The target is Ankyrin repeat and EF-hand domain-containing protein 1.

Target sequence: MLPVDNRLRKLQIYKLLQCVHQKDKKQIEKLVQNGFPNLINFTEPMEGHSALHLACIKNDTDMCSFLLEQGAHPDVQDNMGRTPAMRAAALGHEVVLDLLAKAEADMTAVDNERKGYRSHSLNGSRKRRRS

Starting minibinder sequence: MARRRRFVVVEVEIEVDGKTQRVRFEAPSNLSVLQKIAEILEELGMPDDAIDYFLEKMFDLLLDNLGKDVSKTFRFGGYRVTLTVDVKEVEEQ

The two are predicted to dock like this:
Amino acid sequence: MLPVDNRLRKLQIYKLLQCVHQKDKKQIEKLVQNGFPNLINFTEPMEGHSALHLACIKNDTDMCSFLLEQGAHPDVQDNMGRTPAMRAAALGHEVVLDLLAKAEADMTAVDNERKGYRSHSLNGSRKRRRS
Amino acid sequence: MARRRRFVVVEVEIEVDGKTQRVRFEAPSNLSVLQKIAEILEELGMPDDAIDYFLEKMFDLLLDNLGKDVSKTFRFGGYRVTLTVDVKEVEEQ
């Protein structure tokens, strides 16, 4: 990958993530239509988040639906191999999880530690005491 | 029937330390504009933070003015960069 191409990819993914934060669907459409092919599925370098990861982490069900309609792939992996479903499960975002399942997310996927979305959910509920 | 070909004519003017350089080129689309501009700025030895600043501002400008003529000057780090984009259509016979 050319350094110029990598720089422009970073520019476009960070702009897309900013629009997700701002809930600016109109600007998201313009970016997807005029940006690099498959921009909707780009991931940022630091954590590997796609737009769908961010919307799922924020528990923004409306934006999750919108991004899926724009062609976001439900199984995009971050830098730890985690899908949007794994991130939603870890944070207890059950409506987002249900939405991803209905969008045919691969609920059998595993991350770099070979953990599926259920393992992330169980880890998130470890606050309960054992006796 | 006439066929129409759309492209852009781009001029980038860079001023730093009292020196001015101009580069002019044609490109088929807005993304090709940014790619070529990035190459020009890198060849001139502009620092990475300045390149990132100008590309971000130019991307926003182009995205807000799709299909329109634009001319705007940006300033960062002692650099003054002017982007001019003219949209052209020609009919082919």
């Amino acid at each position: 990958m050319l350094p110029v191409d990598n720089r422009l990819r970073k520019l476009q993914i960070y702009k897309l993530l900013q629009c997700v934060h701002q809930k600016d669907k109109k600007q998201i459409e313009k970016l997807v239509q005029n940006g690099f092919p498959n921009l909707i599925n780009f991931t940022e370098p630091m954590e590997g988040h796609s737009a769908l990861h961010l919307a799922c982490i924020k528990n923004d069900t409306d934006m999750c639906s919108f991004l899926l309609e724009q062609g976001a792939h439900p199984d995009v992996q971050d830098n730890m191999g985690r899908t949007p479903a794994m991130r939603a499960a870890a944070l207890g975002h059950e409506v987002v999880l249900d939405l991803l399942a209905k969008a045919e997310a691969d609920m059998t996927a595993v991350d770099n530690e070979r953990k599926g979305y259920r393992s992330h959910s169980l880890n998130g509920s470890r606050k309960r005491r054992r006796s | 029937m006439a066929r129409r070909r759309r492209f852009v004519v781009v001029e980038v003017e860079i001023e730093v330390d009292g020196k001015t350089q101009r580069v002019r080129f044609e490109a088929p689309s807005n993304l090709s504009v940014l790619q070529k501009i990035a190459e020009i700025l890198e060849e001139l030895g502009m620092p990475d933070d300045a390149i990132d600043y100008f590309l971000e501002k130019m991307f926003d400008l182009l995205l807000d003015n799709l299909g329109k003529d634009v001319s705007k000057t940006f300033r960062f780090g002692g650099y003054r960069v002017t982007l001019t984009v003219d949209v052209k259509e020609v009919e082919e016979q």

Every structure and binding outcome here comes from computation, not from experiment.

The first mutant is E42->Q, in the binder's first helix, where the glutamate forms a salt bridge with the target's R7. The prediction hardly moves, so the starting design remains the incumbent, the design to beat. The neutral glutamine only grazes target residues M1, P3, V4 and R7, which suggests that this particular salt bridge is dispensable.

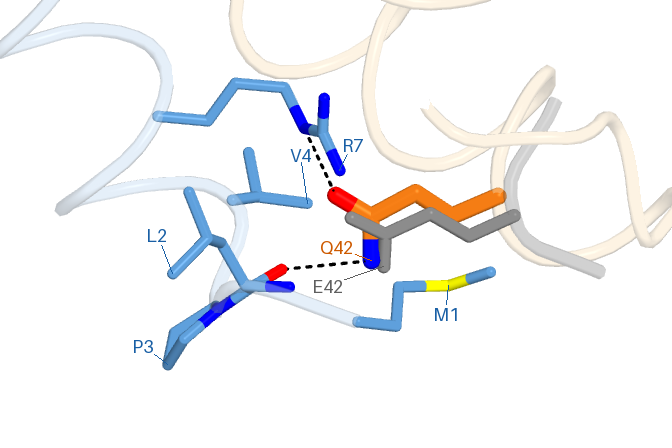
E42->Q, with the old side chain in gray, the new one in orange, and target residues M1, L2, P3, V4 and R7 in blue. These views use one predicted model apiece and draw its polar contacts as dashes; some don't hold up in repeat predictions, and the text doesn't count them.

D48->Y replaces an aspartate in the binder's second helix that also pairs with target R7. The modelled interface deteriorates. Tyrosine rests against the arginine but cannot offset its charge, and binder residues E42 and I51 lose their hold on it too. The cost probably reflects this wider disturbance around R7.

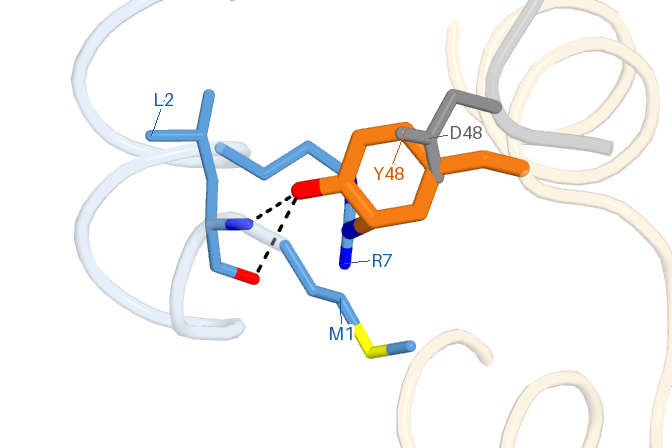
D48->Y beside the target's M1, L2 and R7.

E42->R reverses the charge of the binder glutamate that bridges to target R7. This mutant comes out behind in the prediction. The new arginine sits close to the target's own, and since neutral glutamine is tolerated here, repulsion is a likelier cause than the missing salt bridge.

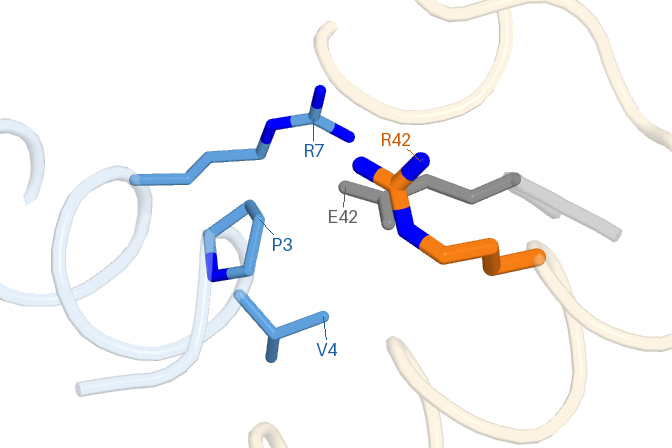
E42->R with target residues P3, V4 and R7.

L34->I reshapes a first-helix leucine that lies against the target's L8. Predicted binding stays about level, and the swap is not kept. Isoleucine still meets L8, while the binder's A38 gains contact with L8 and its E42 with target V4. Either hydrophobic shape appears to serve.

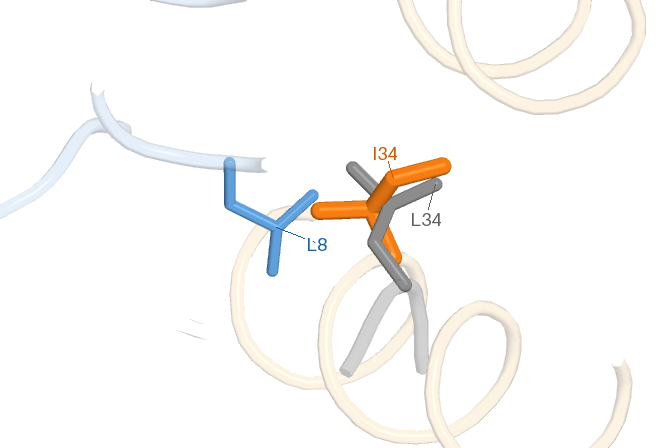
L34->I next to the target's L8.

In E39->L + L66->Y, the binder's first-helix glutamate starts out against target V4, and its loop leucine against target N34. The pair is predicted to diminish binding. Both new side chains keep those partners, and the tyrosine even adds a hydrogen bond to N34. The contacts do not explain the decline, and neither swap can be singled out.

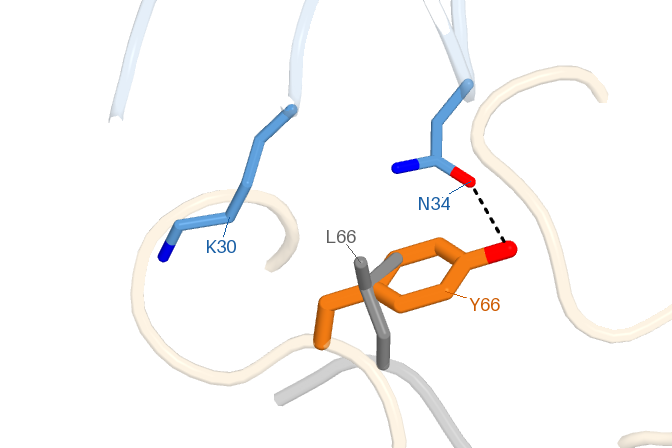
The L66->Y swap, with target residues K30 and N34.

L31->V shortens a leucine in the binder's first helix that touches target N34. The modelled interface is essentially unchanged, so the incumbent stays. Valine reaches both N34 and G35 of the target, suggesting that a smaller nonpolar group is enough here.

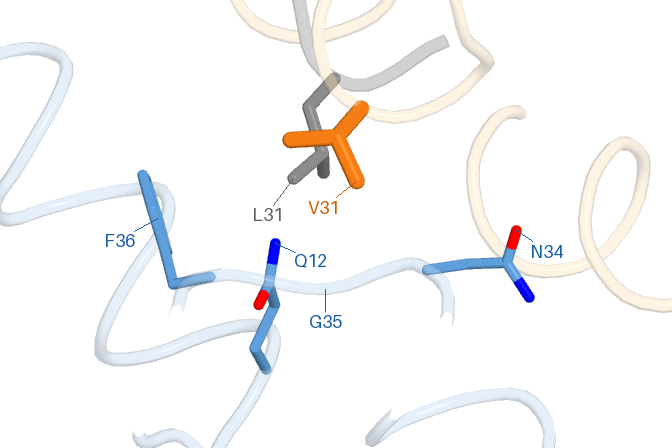
L31->V near the target's Q12, N34, G35 and F36.

I51->V + D60->Y alters the second helix, where the isoleucine leans on target R7 and the aspartate forms a salt bridge with target K15. In the prediction, the mutant falls behind. Valine retains R7, tyrosine lies against K15, and new contacts appear elsewhere, including a backbone hydrogen bond between binder L31 and target N34. Losing the charge pair may outweigh those gains, though the smaller valine could share the blame.

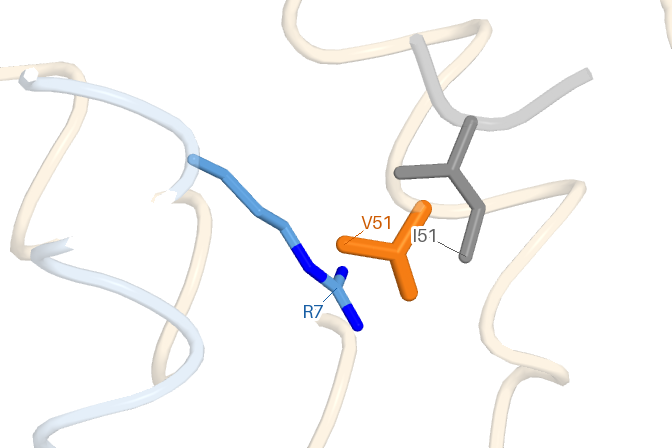
The I51->V swap beside target R7.

Q35->E puts a charge on a first-helix side chain that rests on target L8. It makes no real difference to predicted binding and is set aside. Glutamate keeps L8 and adds the target's F36, but also approaches its negatively charged D5. Extra packing and repulsion may roughly cancel.

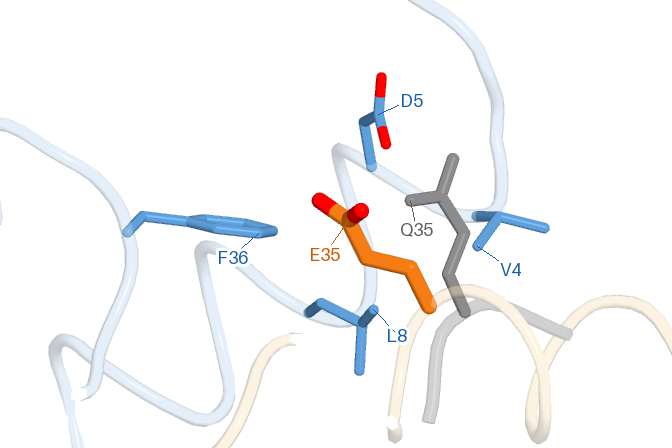
Q35->E among target residues V4, D5, L8 and F36.

F59->W + L63->M changes neighboring turns of the second helix. The phenylalanine contacts the target's L11, Q12, K15 and L31, while the leucine contacts its Q27, K30 and L31 and makes a backbone hydrogen bond to K30. The modelled interface improves, and this mutant becomes the incumbent.

Tryptophan now spans target L11, L31, N34 and G35. Methionine keeps the backbone bond and lies against target K30, L31 and N34. Elsewhere, binder E56 gains a salt bridge with target K15, and binder L31 leaves target N34. The larger ring plausibly covers this leucine-rich patch better, but the credit belongs to the pair.

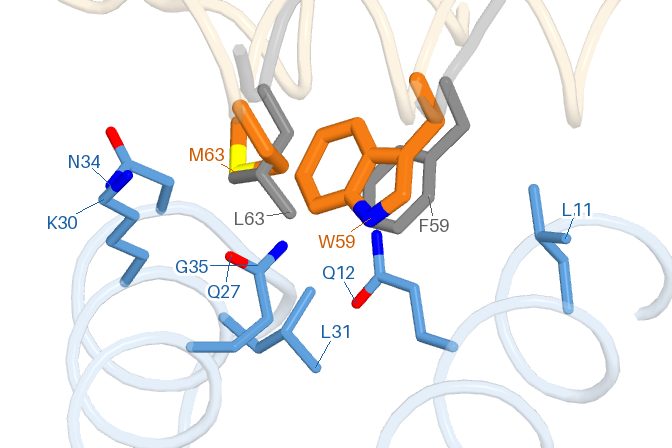
F59->W + L63->M with the target's L11, Q12, Q27, K30, L31, N34 and G35.

On that new background comes E39->G + L55->F. The glutamate touches target V4, and the second-helix leucine touches target R7. Predicted binding diminishes sharply. Glycine scarcely reaches V4, phenylalanine presses against target V4, R7 and L8, and binder W59 shifts from target N34 and G35 toward K15. Glycine may destabilize the first helix, the bulky ring may displace the second, or both.

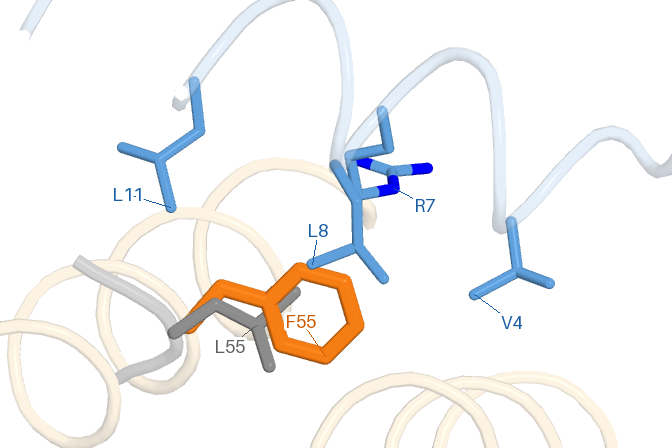
The L55->F swap with target residues V4, R7, L8 and L11.

E56->D shortens a second-helix acid that touches target L11 and K15 and forms a salt bridge with the lysine. The mutant ties with the incumbent in the prediction and is not adopted. Aspartate preserves the L11 contact and the bridge, while binder W59 picks up K15. Side-chain length seems to matter little here.

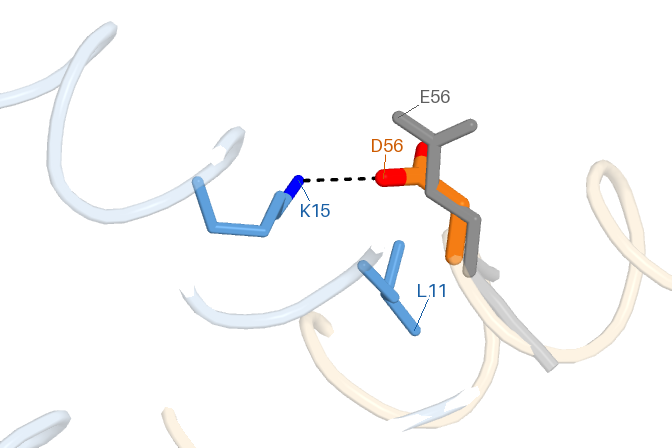
E56->D beside the target's L11 and K15.

M63->I revisits the binder methionine that sits against target K30, L31 and N34, with a backbone hydrogen bond to K30. This swap is predicted to boost binding, and it joins W59 in the incumbent. Isoleucine keeps the same neighbors without that bond, and binder D64 gains a hydrogen bond to target Q27. A less flexible, branched side chain may seat this end of the helix more favorably.

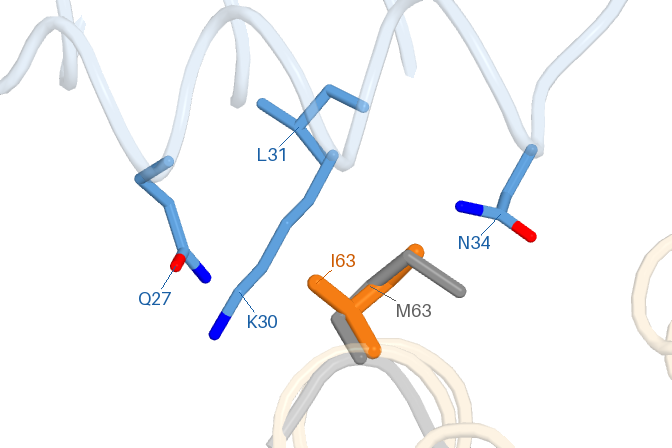
M63->I with target residues Q27, K30, L31 and N34.

E39->R + L55->A replaces the binder glutamate on target V4 and the leucine on target R7. The computed result is a draw, leaving the incumbent in place. Arginine moves to target L2, and alanine only brushes target L8 and L11. Binder E42 and I51 let go of R7, but binder D48 gains a backbone hydrogen bond to it, and the first helix finds new contacts with target G35 and F36. These adjustments may offset the losses.

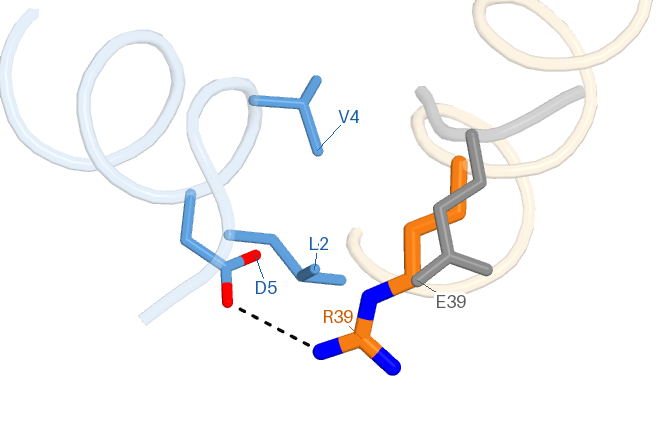
The E39->R swap near the target's L2, V4 and D5.

L31->N puts a polar amide in place of the binder leucine, which in the incumbent rests on target F36. The modelled interface deteriorates. Asparagine hydrogen-bonds to target Q12 and the backbone of G35, but the F36 contact goes, as do those of binder Q35, E39 and W59 with target L2, V4 and N34, respectively. The new bonds probably fail to repay the lost packing and the cost of taking an amide out of water.

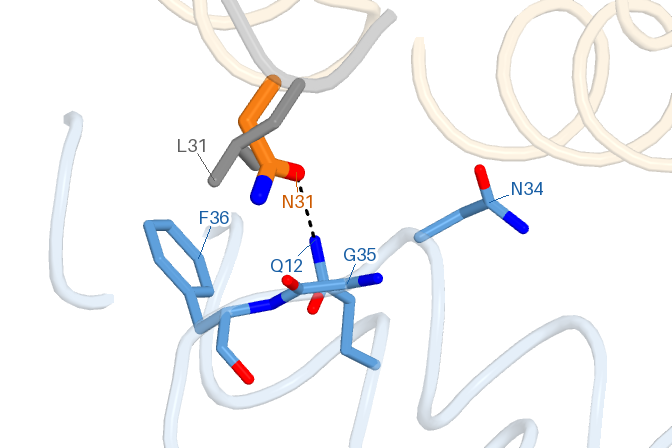
L31->N with target residues Q12, N34, G35 and F36.

L31->N + E39->R changes both the binder leucine on target F36 and the glutamate on target V4. This combination comes out far behind in the prediction. Asparagine bonds to target Q12 and keeps F36, while arginine hardly meets V4. Binder Q35, I63 and D64 lose their links to target L2, K30 and Q27, respectively. Arginine seems to deepen the loss seen with asparagine alone, although it is tolerated alongside L55->A, so its effect likely depends on context.

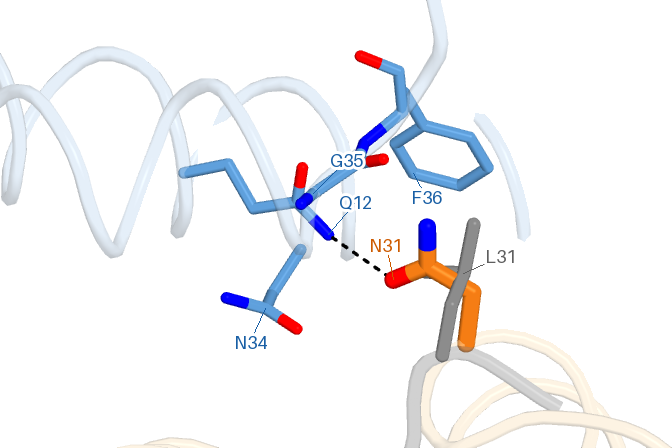
The L31->N swap of L31->N + E39->R, beside the target's Q12, N34, G35 and F36.

Q35->T replaces a binder glutamine that now contacts target L2 and L8 and hydrogen-bonds to target D5. The swap is expected to diminish binding. Threonine makes only glancing contact with the target's V4 and L8. It is probably too short for the gap, which fits the earlier tolerance of the longer glutamate.

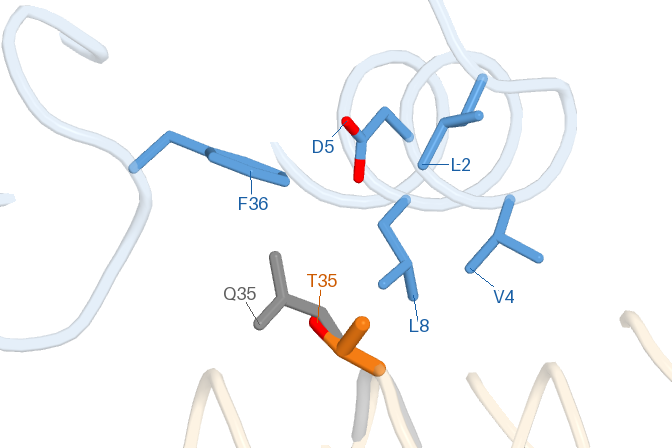
Q35->T among target residues L2, V4, D5, L8 and F36.

E11->Y falls on the binder's first strand, where the glutamate has no lasting contact with the target. The modelled interface neither improves nor deteriorates, and the swap is dropped. Tyrosine finds no steady partner either, presumably because it lies too far from the interface.

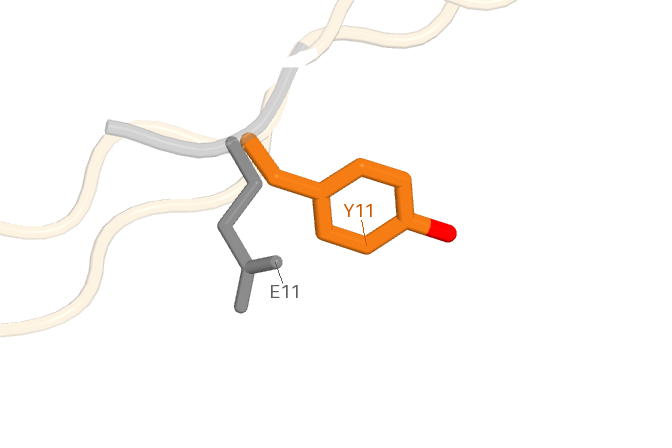
E11->Y, with no target residue near enough to be drawn.

L31->N + L55->A removes the binder leucines that touch target F36 and R7, respectively. The prediction puts this mutant behind the incumbent. Asparagine bonds to target Q12 and lies against G35 and F36, while alanine just skims target L8 and L11. Binder Q35 trades target L2 and D5 for F36, and binder A38 loses target V4. Asparagine is the likelier cause, since it brings a similar decline by itself.

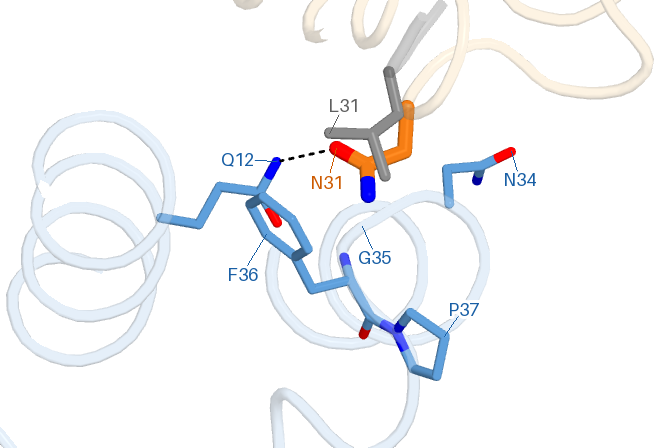
The L31->N swap of L31->N + L55->A, with the target's Q12, N34, G35, F36 and P37.

Q35->Y + D48->Y replaces the binder glutamine that meets target L2, D5 and L8 and the aspartate paired with target R7. The modelled interface deteriorates badly. Binder Y35 keeps a hydrogen bond to D5 and spreads over target V4, L8 and F36, while Y48 rests on R7 without a salt bridge. Binder E39 loses V4, and E42 and I51 again lose R7. This repeats the disruption from D48->Y alone, and the other ring may add to it, though Q35->Y is never tested separately.

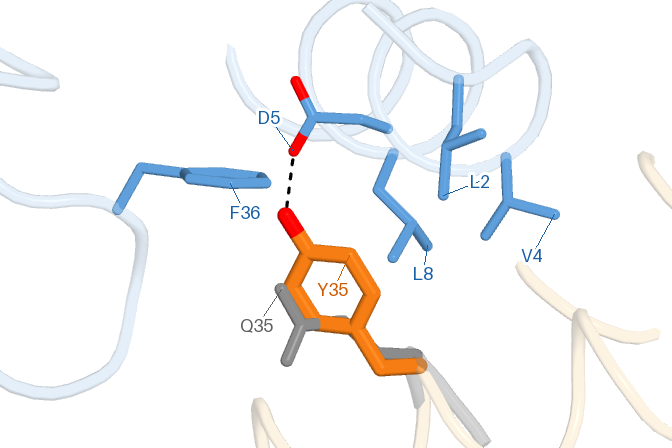
The Q35->Y swap with target residues L2, V4, D5, L8 and F36.

The best design overall carries F59->W + L63->I, the latter reached by way of methionine. It comes out far ahead of the start in the prediction, and its interface is modelled with confidence.

Final sequence: MARRRRFVVVEVEIEVDGKTQRVRFEAPSNLSVLQKIAEILEELGMPDDAIDYFLEKMWDLLIDNLGKDVSKTFRFGGYRVTLTVDVKEVEEQ

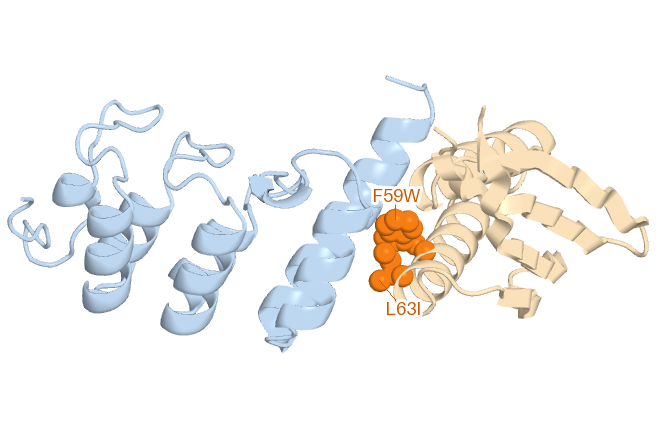
The final complex, with the target in pale blue, the binder in pale orange, and the changed side chains W59 and I63 as orange spheres.

Against this target, the predictions favor a pair of helices that combine nonpolar packing with well-placed acids. The gains come from the binder's second helix: tryptophan at 59, tested only alongside a change at 63, and isoleucine at 63 together cover the target's L31 and N34. Acids at binder positions 42, 48 and 52 surround target R7, with binder I51 and L55 against it, while acids at 56 and 60 meet target K15. Binder D64 adds a hydrogen bond to target Q27. The aspartate at 48 looks especially worth keeping, whereas 42 can be neutral and 56 can be either acid.

On the binder's first helix, the predictions favor nonpolar residues at 31 and 34, facing target F36 and L8, and a side chain with glutamine's reach at 35. They disfavor a positive charge at binder position 42, asparagine at 31, threonine at 35 and tyrosine at 48. The pairs E39->L + L66->Y, I51->V + D60->Y and especially E39->G + L55->F are also best avoided, though the responsible swaps are unresolved. An added hydrogen bond or a bigger ring is no guarantee of better predicted binding, particularly when existing contacts are lost along the way.